Nanobody substitutions against a Bacillales DUF4183 domain-containing protein

Target sequence, possibly one domain of the protein: MAASLINPNFKSKKYYVLASAGTITGSDLDLAANLFVDDNGAPITAFPNHAYFTLYINGMIQENGVATLTSSQLTILGGASLDGSDPIVLELGINF

Starting nanobody sequence: EVQLVESGGGLVQAGGSLRLSCAASGFTSGYLPDGWYRQAPGKQRVVVASIYSGDRTKYANSVKGRFTISRDNAKNTVYLQMNSLKPEDTAVYYCARDYLRDGEFHKSWGQGTQVTVSS

Predicted complex (target, then binder):
């Protein structure tokens, strides 16, 4: 019996927003999903189901726990201190 | 490359109104914000109003209730309605568009239109 390799069913999707788009709640920055665009610059309405996410601010990967993510919103803890021109990139790892 | 052309500036008496237009042409790949900025003589360019995907808007405190940003996607044009104008509103007004290209953030600027508010 020949062993067969299982092809991985995994995608990386990236979503883009500027910090200025968000709403400040206390010390945090709230970024609704509908503020983001995908790699083609197209708007989205919700974040897809995902196995994990990675957050970049100004091109710098962020530590675990600096953000929470729901299908409708990204919240960056302490994000009220970000400059409005700061680019934010959310990368989702998706099994399918 | 996105090209932006402002129009609608001019001289107006205090209390008057003007409507600025910003016509965009060329590459328009994203729904990142469009905005109006202004630069008074000898001062830094500052944001006045921004419009985001879903027509969400934000305004500088100094213009809230007097200025309204809007967008006509069919004409690829962004507007700034300026009411109850004050001499402090005198500046060169610029439109700007943030957009995504090859995974990188970019901003394009118009050449500016002068608004002068006389007392």
């Amino acid at each position: 019996m020949a062993a067969s390799l299982i092809n991985p069913n995994f995608k990386s999707k990236k979503y883009y927003v500027l910090a200025s788009a968000g709403t400040i709640t206390g010390s945090d920055l709230d970024l609704a999903a509908n503020l983001f665009v995908d790699d083609n610059g197209a708007p989205i309405t919700a974040f897809p189901n995902h196995a994990y996410f990675t957050l970049y601010i100004n091109g710098m990967i962020q530590e675990n726990g600096v953000a929470t993510l729901t299908s409708s919103q990204l919240t960056i803890l302490g994000g009220a201190s970000l400059d409005g021109s700061d680019p934010i990139v959310l990368e989702l790892g998706i099994n399918f | 490359e996105v090209q932006l052309v402002e129009s609608g500036g001019g001289l107006v008496q205090a209390g008057g109104s003007l409507r600025l237009s910003c016509a965009a042409s060329g590459f328009t790949s994203g729904y990142l914000p469009d905005g109006w900025y202004r630069q008074a003589p000898g001062k830094q360019r500052v944001v006045v109003a921004s419009i985001y995907s879903g027509d969400r808007t934000k305004y500088a405190n100094s213009v809230k209730g007097r200025f309204t940003i809007s967008r006509d996607n069919a004409k690829n044009t962004v507007y700034l309605q300026m009411n109850s104008l004050k001499p402090e509103d005198t500046a060169v007004y610029y439109c700007a568009r943030d957009y995504l290209r090859d995974g990188e953030f970019h901003k394009s600027w118009g050449q500016g239109t002068q608004v002068t508010v006389s007392s």

The site on the target spans strand residues Y16, V17, L18, T23 and P87 to V89, helical residues S20, A21, N34 and L35, and loop residues including G22, V37, N40 and G41. All three of the nanobody's binding loops, CDR1 to CDR3, reach it. Numbering is sequential along each chain and follows no antibody scheme.

All structures and effects on binding described here are computed by a prediction model, not measured in a laboratory. Each design is made from and compared with the incumbent, the best design so far, which is initially the starting nanobody.

1. What does S53P in CDR2 do? Prediction: Predicted affinity is lower. S53 hydrogen-bonds to the backbone of target N34, and proline has no hydroxyl to do the same. That loss may matter here, but the variant cannot be placed reliably on the target.

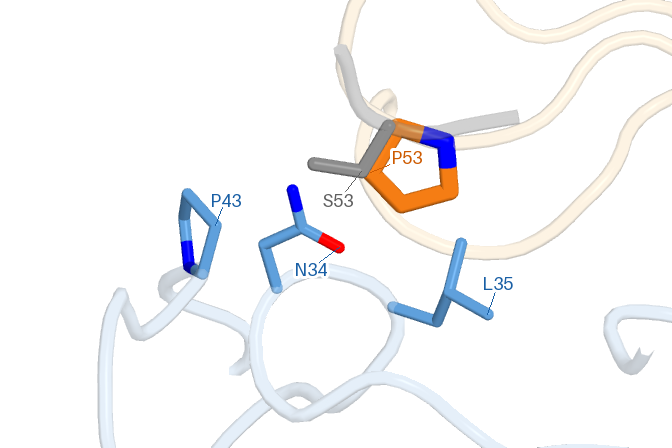
S53P near target N34, L35 and P43, with the old side chain in gray, the new one in orange and target residues in blue. Dashes in these pictures mark polar contacts in a single prediction; the discussion ignores those that don't recur across predictions.

2. How do P33I in CDR1 and D98M in CDR3 fare together? Prediction: The pair gives far lower predicted affinity. Both original residues rest against target L18. Larger replacements may crowd it, though the new binding geometry is uncertain and neither substitution is isolated.

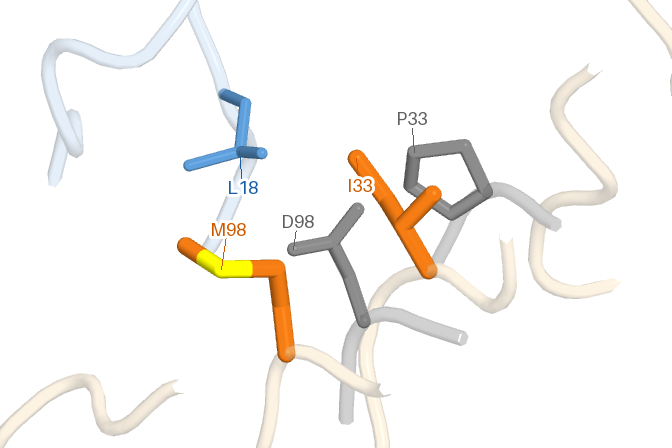
P33I and D98M beside target L18.

3. What follows from D98L alone? Prediction: Predicted affinity is much lower. Leucine might seem a natural partner for the hydrophobic target L18, yet no dependable complex emerges. With leucine or methionine here, the loop may lose a shape that the polar aspartate supports.

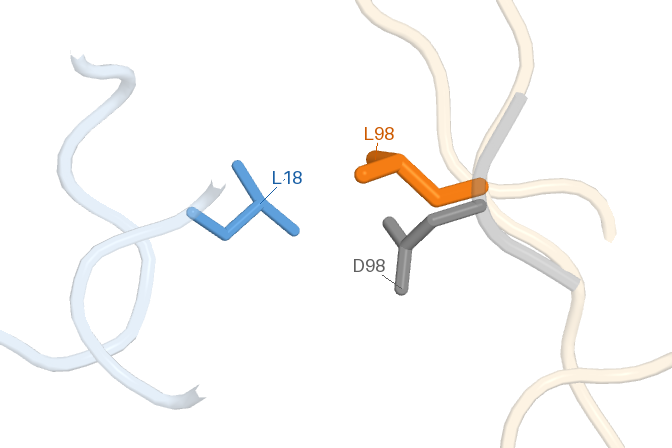
D98L overlaid on the incumbent's pose, with target L18.

4. What is the effect of Y31F with L32F in CDR1? Prediction: This design has far lower predicted affinity. In the incumbent, Y31 lies against target A42 and P43, and L32 against target V37. A rigid ring at 32 may fit poorly, but the variant's placement is unresolved, and losing the hydroxyl at 31 could also contribute.

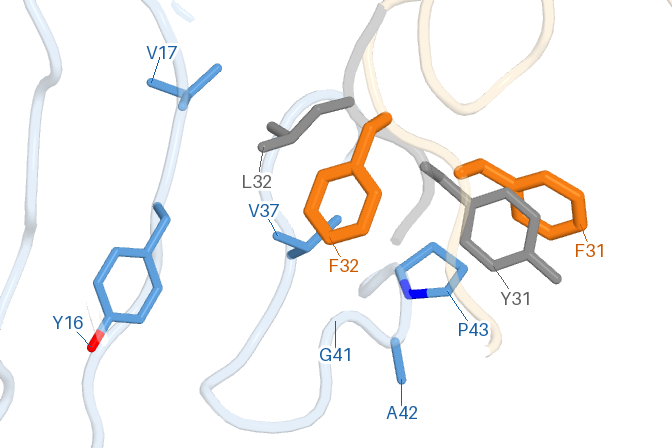
Y31F and L32F with target Y16, V37, A42 and P43.

5. How does L100V in CDR3 compare? Prediction: Predicted affinity is higher, and this design becomes the incumbent. Valine keeps leucine's contact with target Y16 and adds target V37, although binder Y31 loses its contact with target A42. The shorter, branched side chain plausibly fits this hydrophobic patch more neatly.

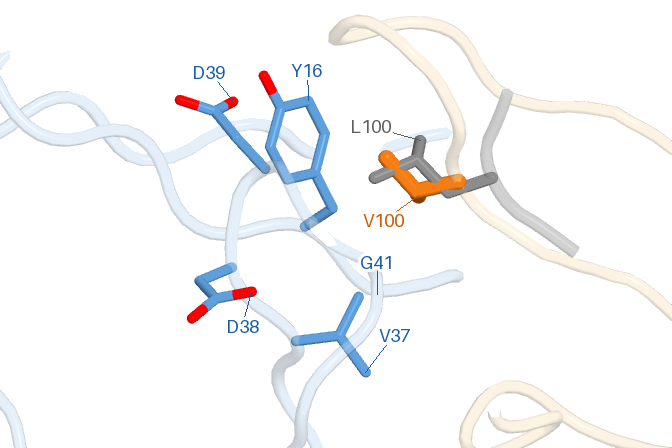
L100V with target Y16, V37, D38 and D39.

6. Does R56N in CDR2 make a difference? Prediction: Predicted affinity is about the same, so R56 stays. Arginine's hydrogen bond to the backbone of target A21 disappears, and asparagine only grazes target L35. That bond apparently adds little net stability.

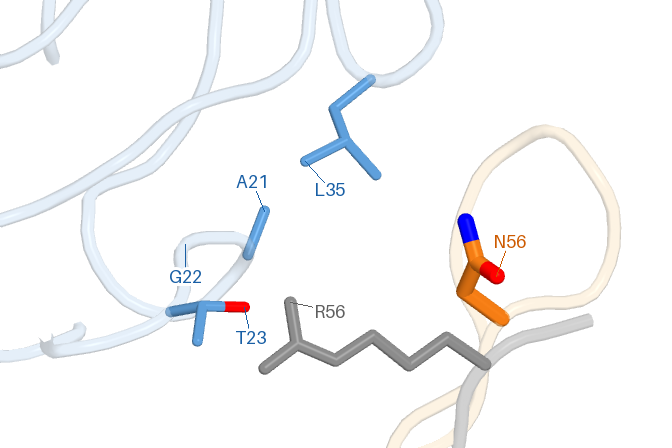
R56N near target A21, G22, T23 and L35.

7. What happens with G103T and F105M in CDR3? Prediction: Together they leave predicted affinity far lower. G103 only brushes target Y16 and D39, whereas F105 nestles among target Y16, V17, L18, P87 and V89. Removing that broad aromatic contact is a likely cause, but threonine could also strain the loop, and the modelled complex is too uncertain to tell.

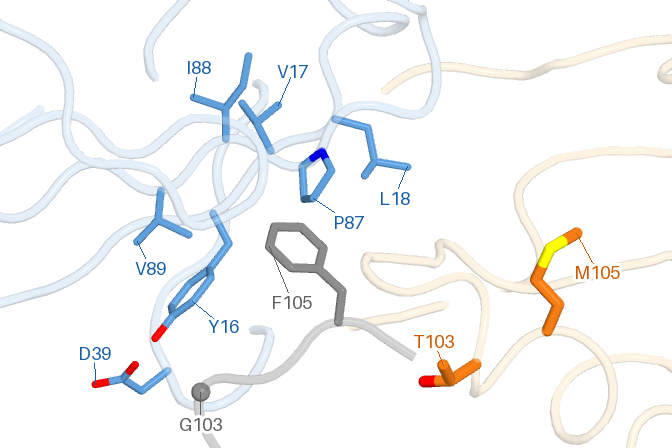
G103T and F105M overlaid on the incumbent's pose, with target Y16, L18, D39, P87 and V89.

8. What does V100K do? Prediction: Predicted affinity is much lower. V100 sits against target Y16 and V37, while the lysine variant has no well-defined binding position. A long, charged side chain probably suits this nonpolar contact poorly, even with target D38 and D39 nearby.

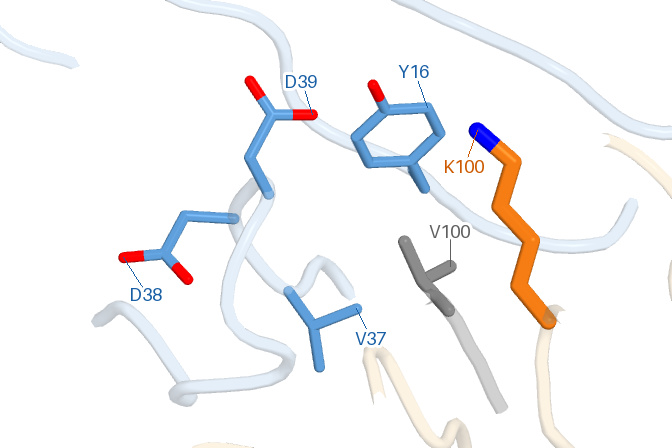
V100K with target Y16, V37, D38 and D39.

9. How does V100H fare? Prediction: Histidine also gives far lower predicted affinity, and valine stays. No trustworthy arrangement replaces valine's packing with target Y16 and V37. Taken with leucine and lysine, the polar ring suggests that this position prefers something both compact and hydrophobic.

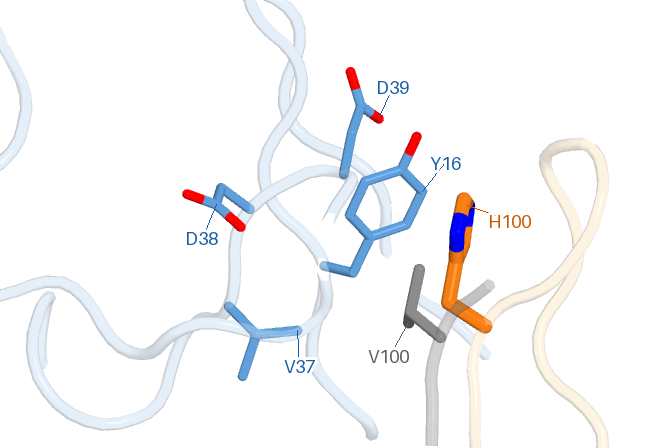
V100H overlaid on the incumbent's pose, with target Y16, V37, D38 and D39.

10. What comes of combining Y31I and S53P? Prediction: Predicted affinity is higher, and both substitutions pass into the new incumbent. Position 31 trades packing against target P43 for a light touch on V37. Position 53 trades its hydrogen bond to target N34 for marginal contact with N34 and L35. These thinner contacts do not explain the gain. S53P alone fares worse in design 1, so its effect may depend on I31 or V100, but Y31I is not tested separately.

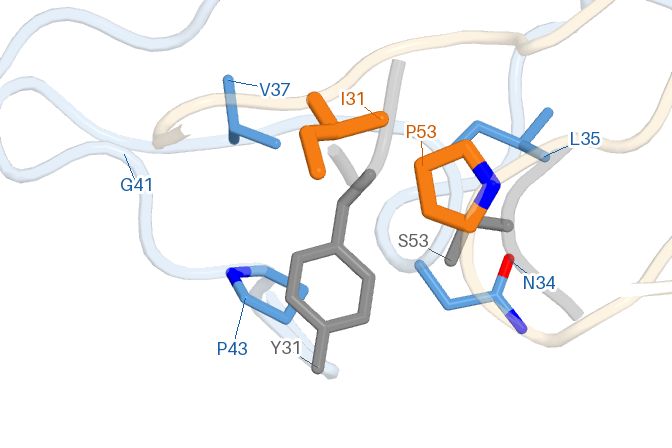
Y31I and S53P with target N34, L35, V37 and P43.

11. What is the result of Y52R in CDR2? Prediction: The result is far lower predicted affinity. Y52 hydrogen-bonds to the backbone and side chain of target S20 while lying against S20 and A21. Flexible, charged arginine probably cannot reproduce this pairing of ring and hydroxyl, and the variant's placement is unreliable.

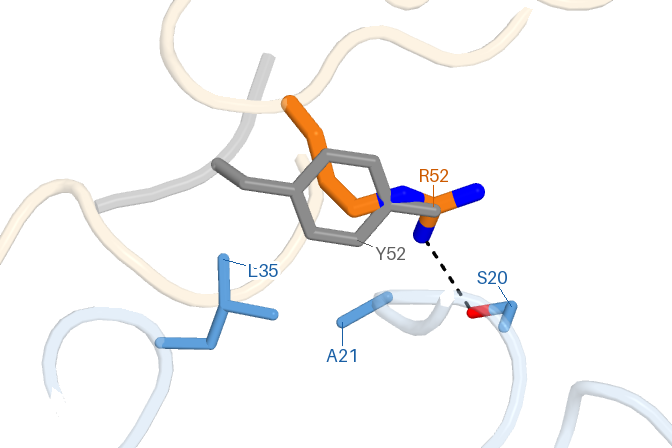
Y52R beside target S20, A21 and L35.

12. How does Y52T compare? Prediction: Predicted affinity is again much lower, so Y52 remains. Threonine still meets target A21 but loses the packing and hydrogen bonds with target S20. A hydroxyl seems insufficient without tyrosine's reach and flat surface.

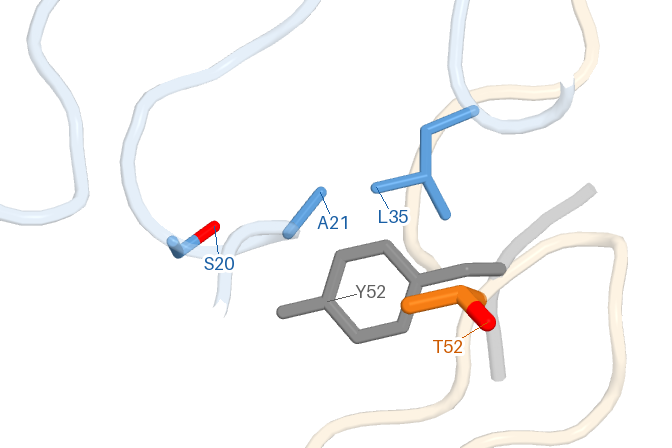
Y52T beside target S20, A21 and L35.

13. What does P33S in CDR1 do? Prediction: Predicted affinity is far higher, making this design the incumbent. Serine has only slight contact with target L18, which proline packs against, but gains appear elsewhere. Binder S29 hydrogen-bonds to the backbone of target N40, binder L32 meets target Y16, and binder R56 bonds to the backbone of target G22. Replacing proline with a small, less constrained residue may let CDR1 settle more favorably.

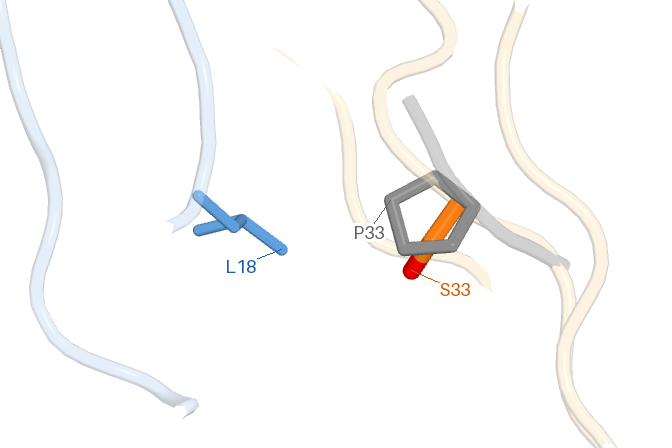
P33S next to target L18.

14. What follows from R56Y? Prediction: Predicted affinity is essentially unchanged, and the incumbent stands. Tyrosine retains packing against target L35 but gives up arginine's hydrogen bonds to target T23 and the backbones of A21 and G22. Such bonds may offer little advantage over bonds to water.

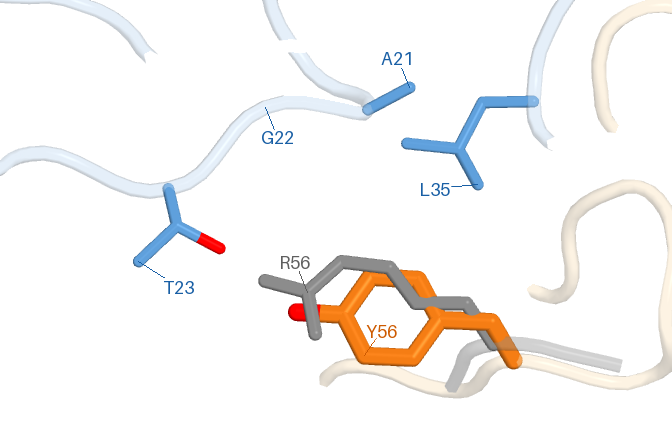
R56Y near target A21, G22, T23 and L35.

15. What about R56Q? Prediction: Glutamine leaves predicted affinity about level and is not carried forward. It keeps the contact with target L35 and hydrogen-bonds to target N34 in place of arginine's partners. Together with asparagine and tyrosine, it points to a tolerant position.

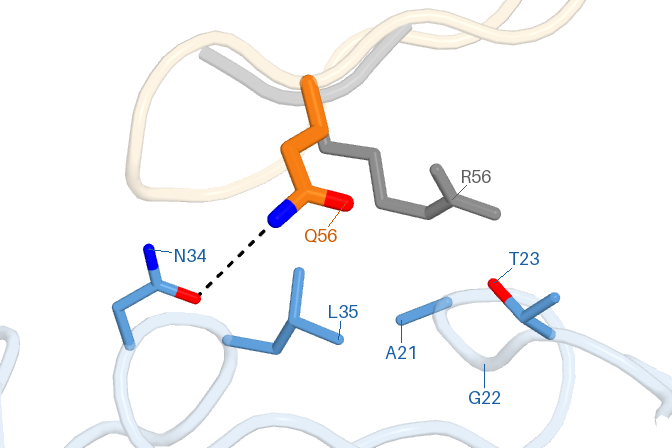
R56Q near target A21, G22, T23, N34 and L35.

16. How do S29L in CDR1 and V100L in CDR3 fare together? Prediction: Predicted affinity is far lower, and neither is kept. L29 loses serine's hydrogen bond to the backbone of target N40 and finds no lasting contact, while L100 still meets target Y16. Design 5 suggests that leucine at 100 carries some cost, and the lost bond may add to it, but their shares cannot be separated.

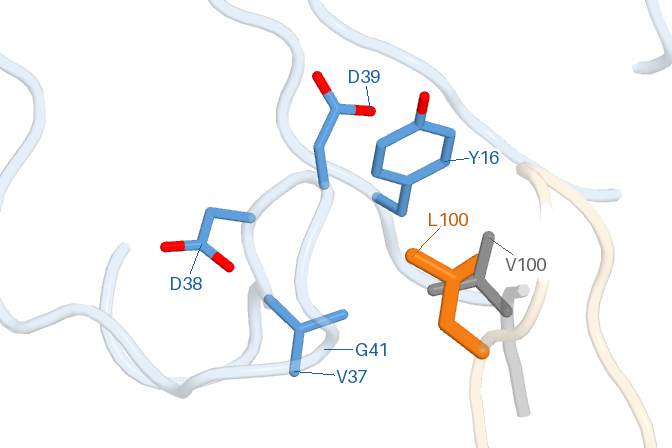
V100L with target Y16, V37, D38 and D39.

The best design overall is design 13, which carries Y31I, P33S, S53P and L100V and has far higher predicted affinity than the start.

Its sequence: EVQLVESGGGLVQAGGSLRLSCAASGFTSGILSDGWYRQAPGKQRVVVASIYPGDRTKYANSVKGRFTISRDNAKNTVYLQMNSLKPEDTAVYYCARDYVRDGEFHKSWGQGTQVTVSS

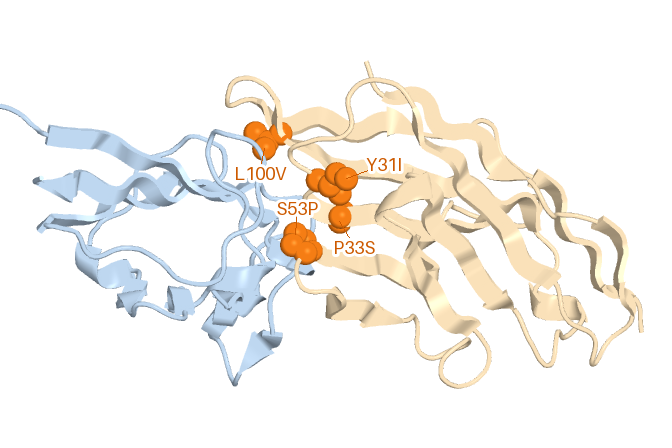
The whole final complex, with the target in pale blue, the binder in pale orange and side chains that differ from the start as orange spheres.

Against this target, the predictions favor hydrophobic cover for the strand residues, bordered by hydrogen bonds. In CDR3, that means a compact valine at 100 against target Y16 and probably an aromatic ring at 105 across target Y16, L18, P87 and V89. Aspartate is favored over leucine at 98, beside target L18. In CDR2, tyrosine at 52 engages target S20 and A21, and P53 rests on target L35. Binder K58 bonds to the backbones of target S20 and G22, though its importance is untested. Position 56 accepts several side chains despite arginine's hydrogen bonds.

In CDR1, the predictions favor serine at 33, with L32 against target Y16, L18 and V37, and with S29 and the G30 backbone bonding to the target backbone at N40 and G41, respectively. They disfavor lysine, histidine or leucine at 100, arginine or threonine at 52, and leucine at 98. On the less direct evidence of paired substitutions, they also caution against larger hydrophobic residues at 29, 32 and 33 and against removing the ring at 105.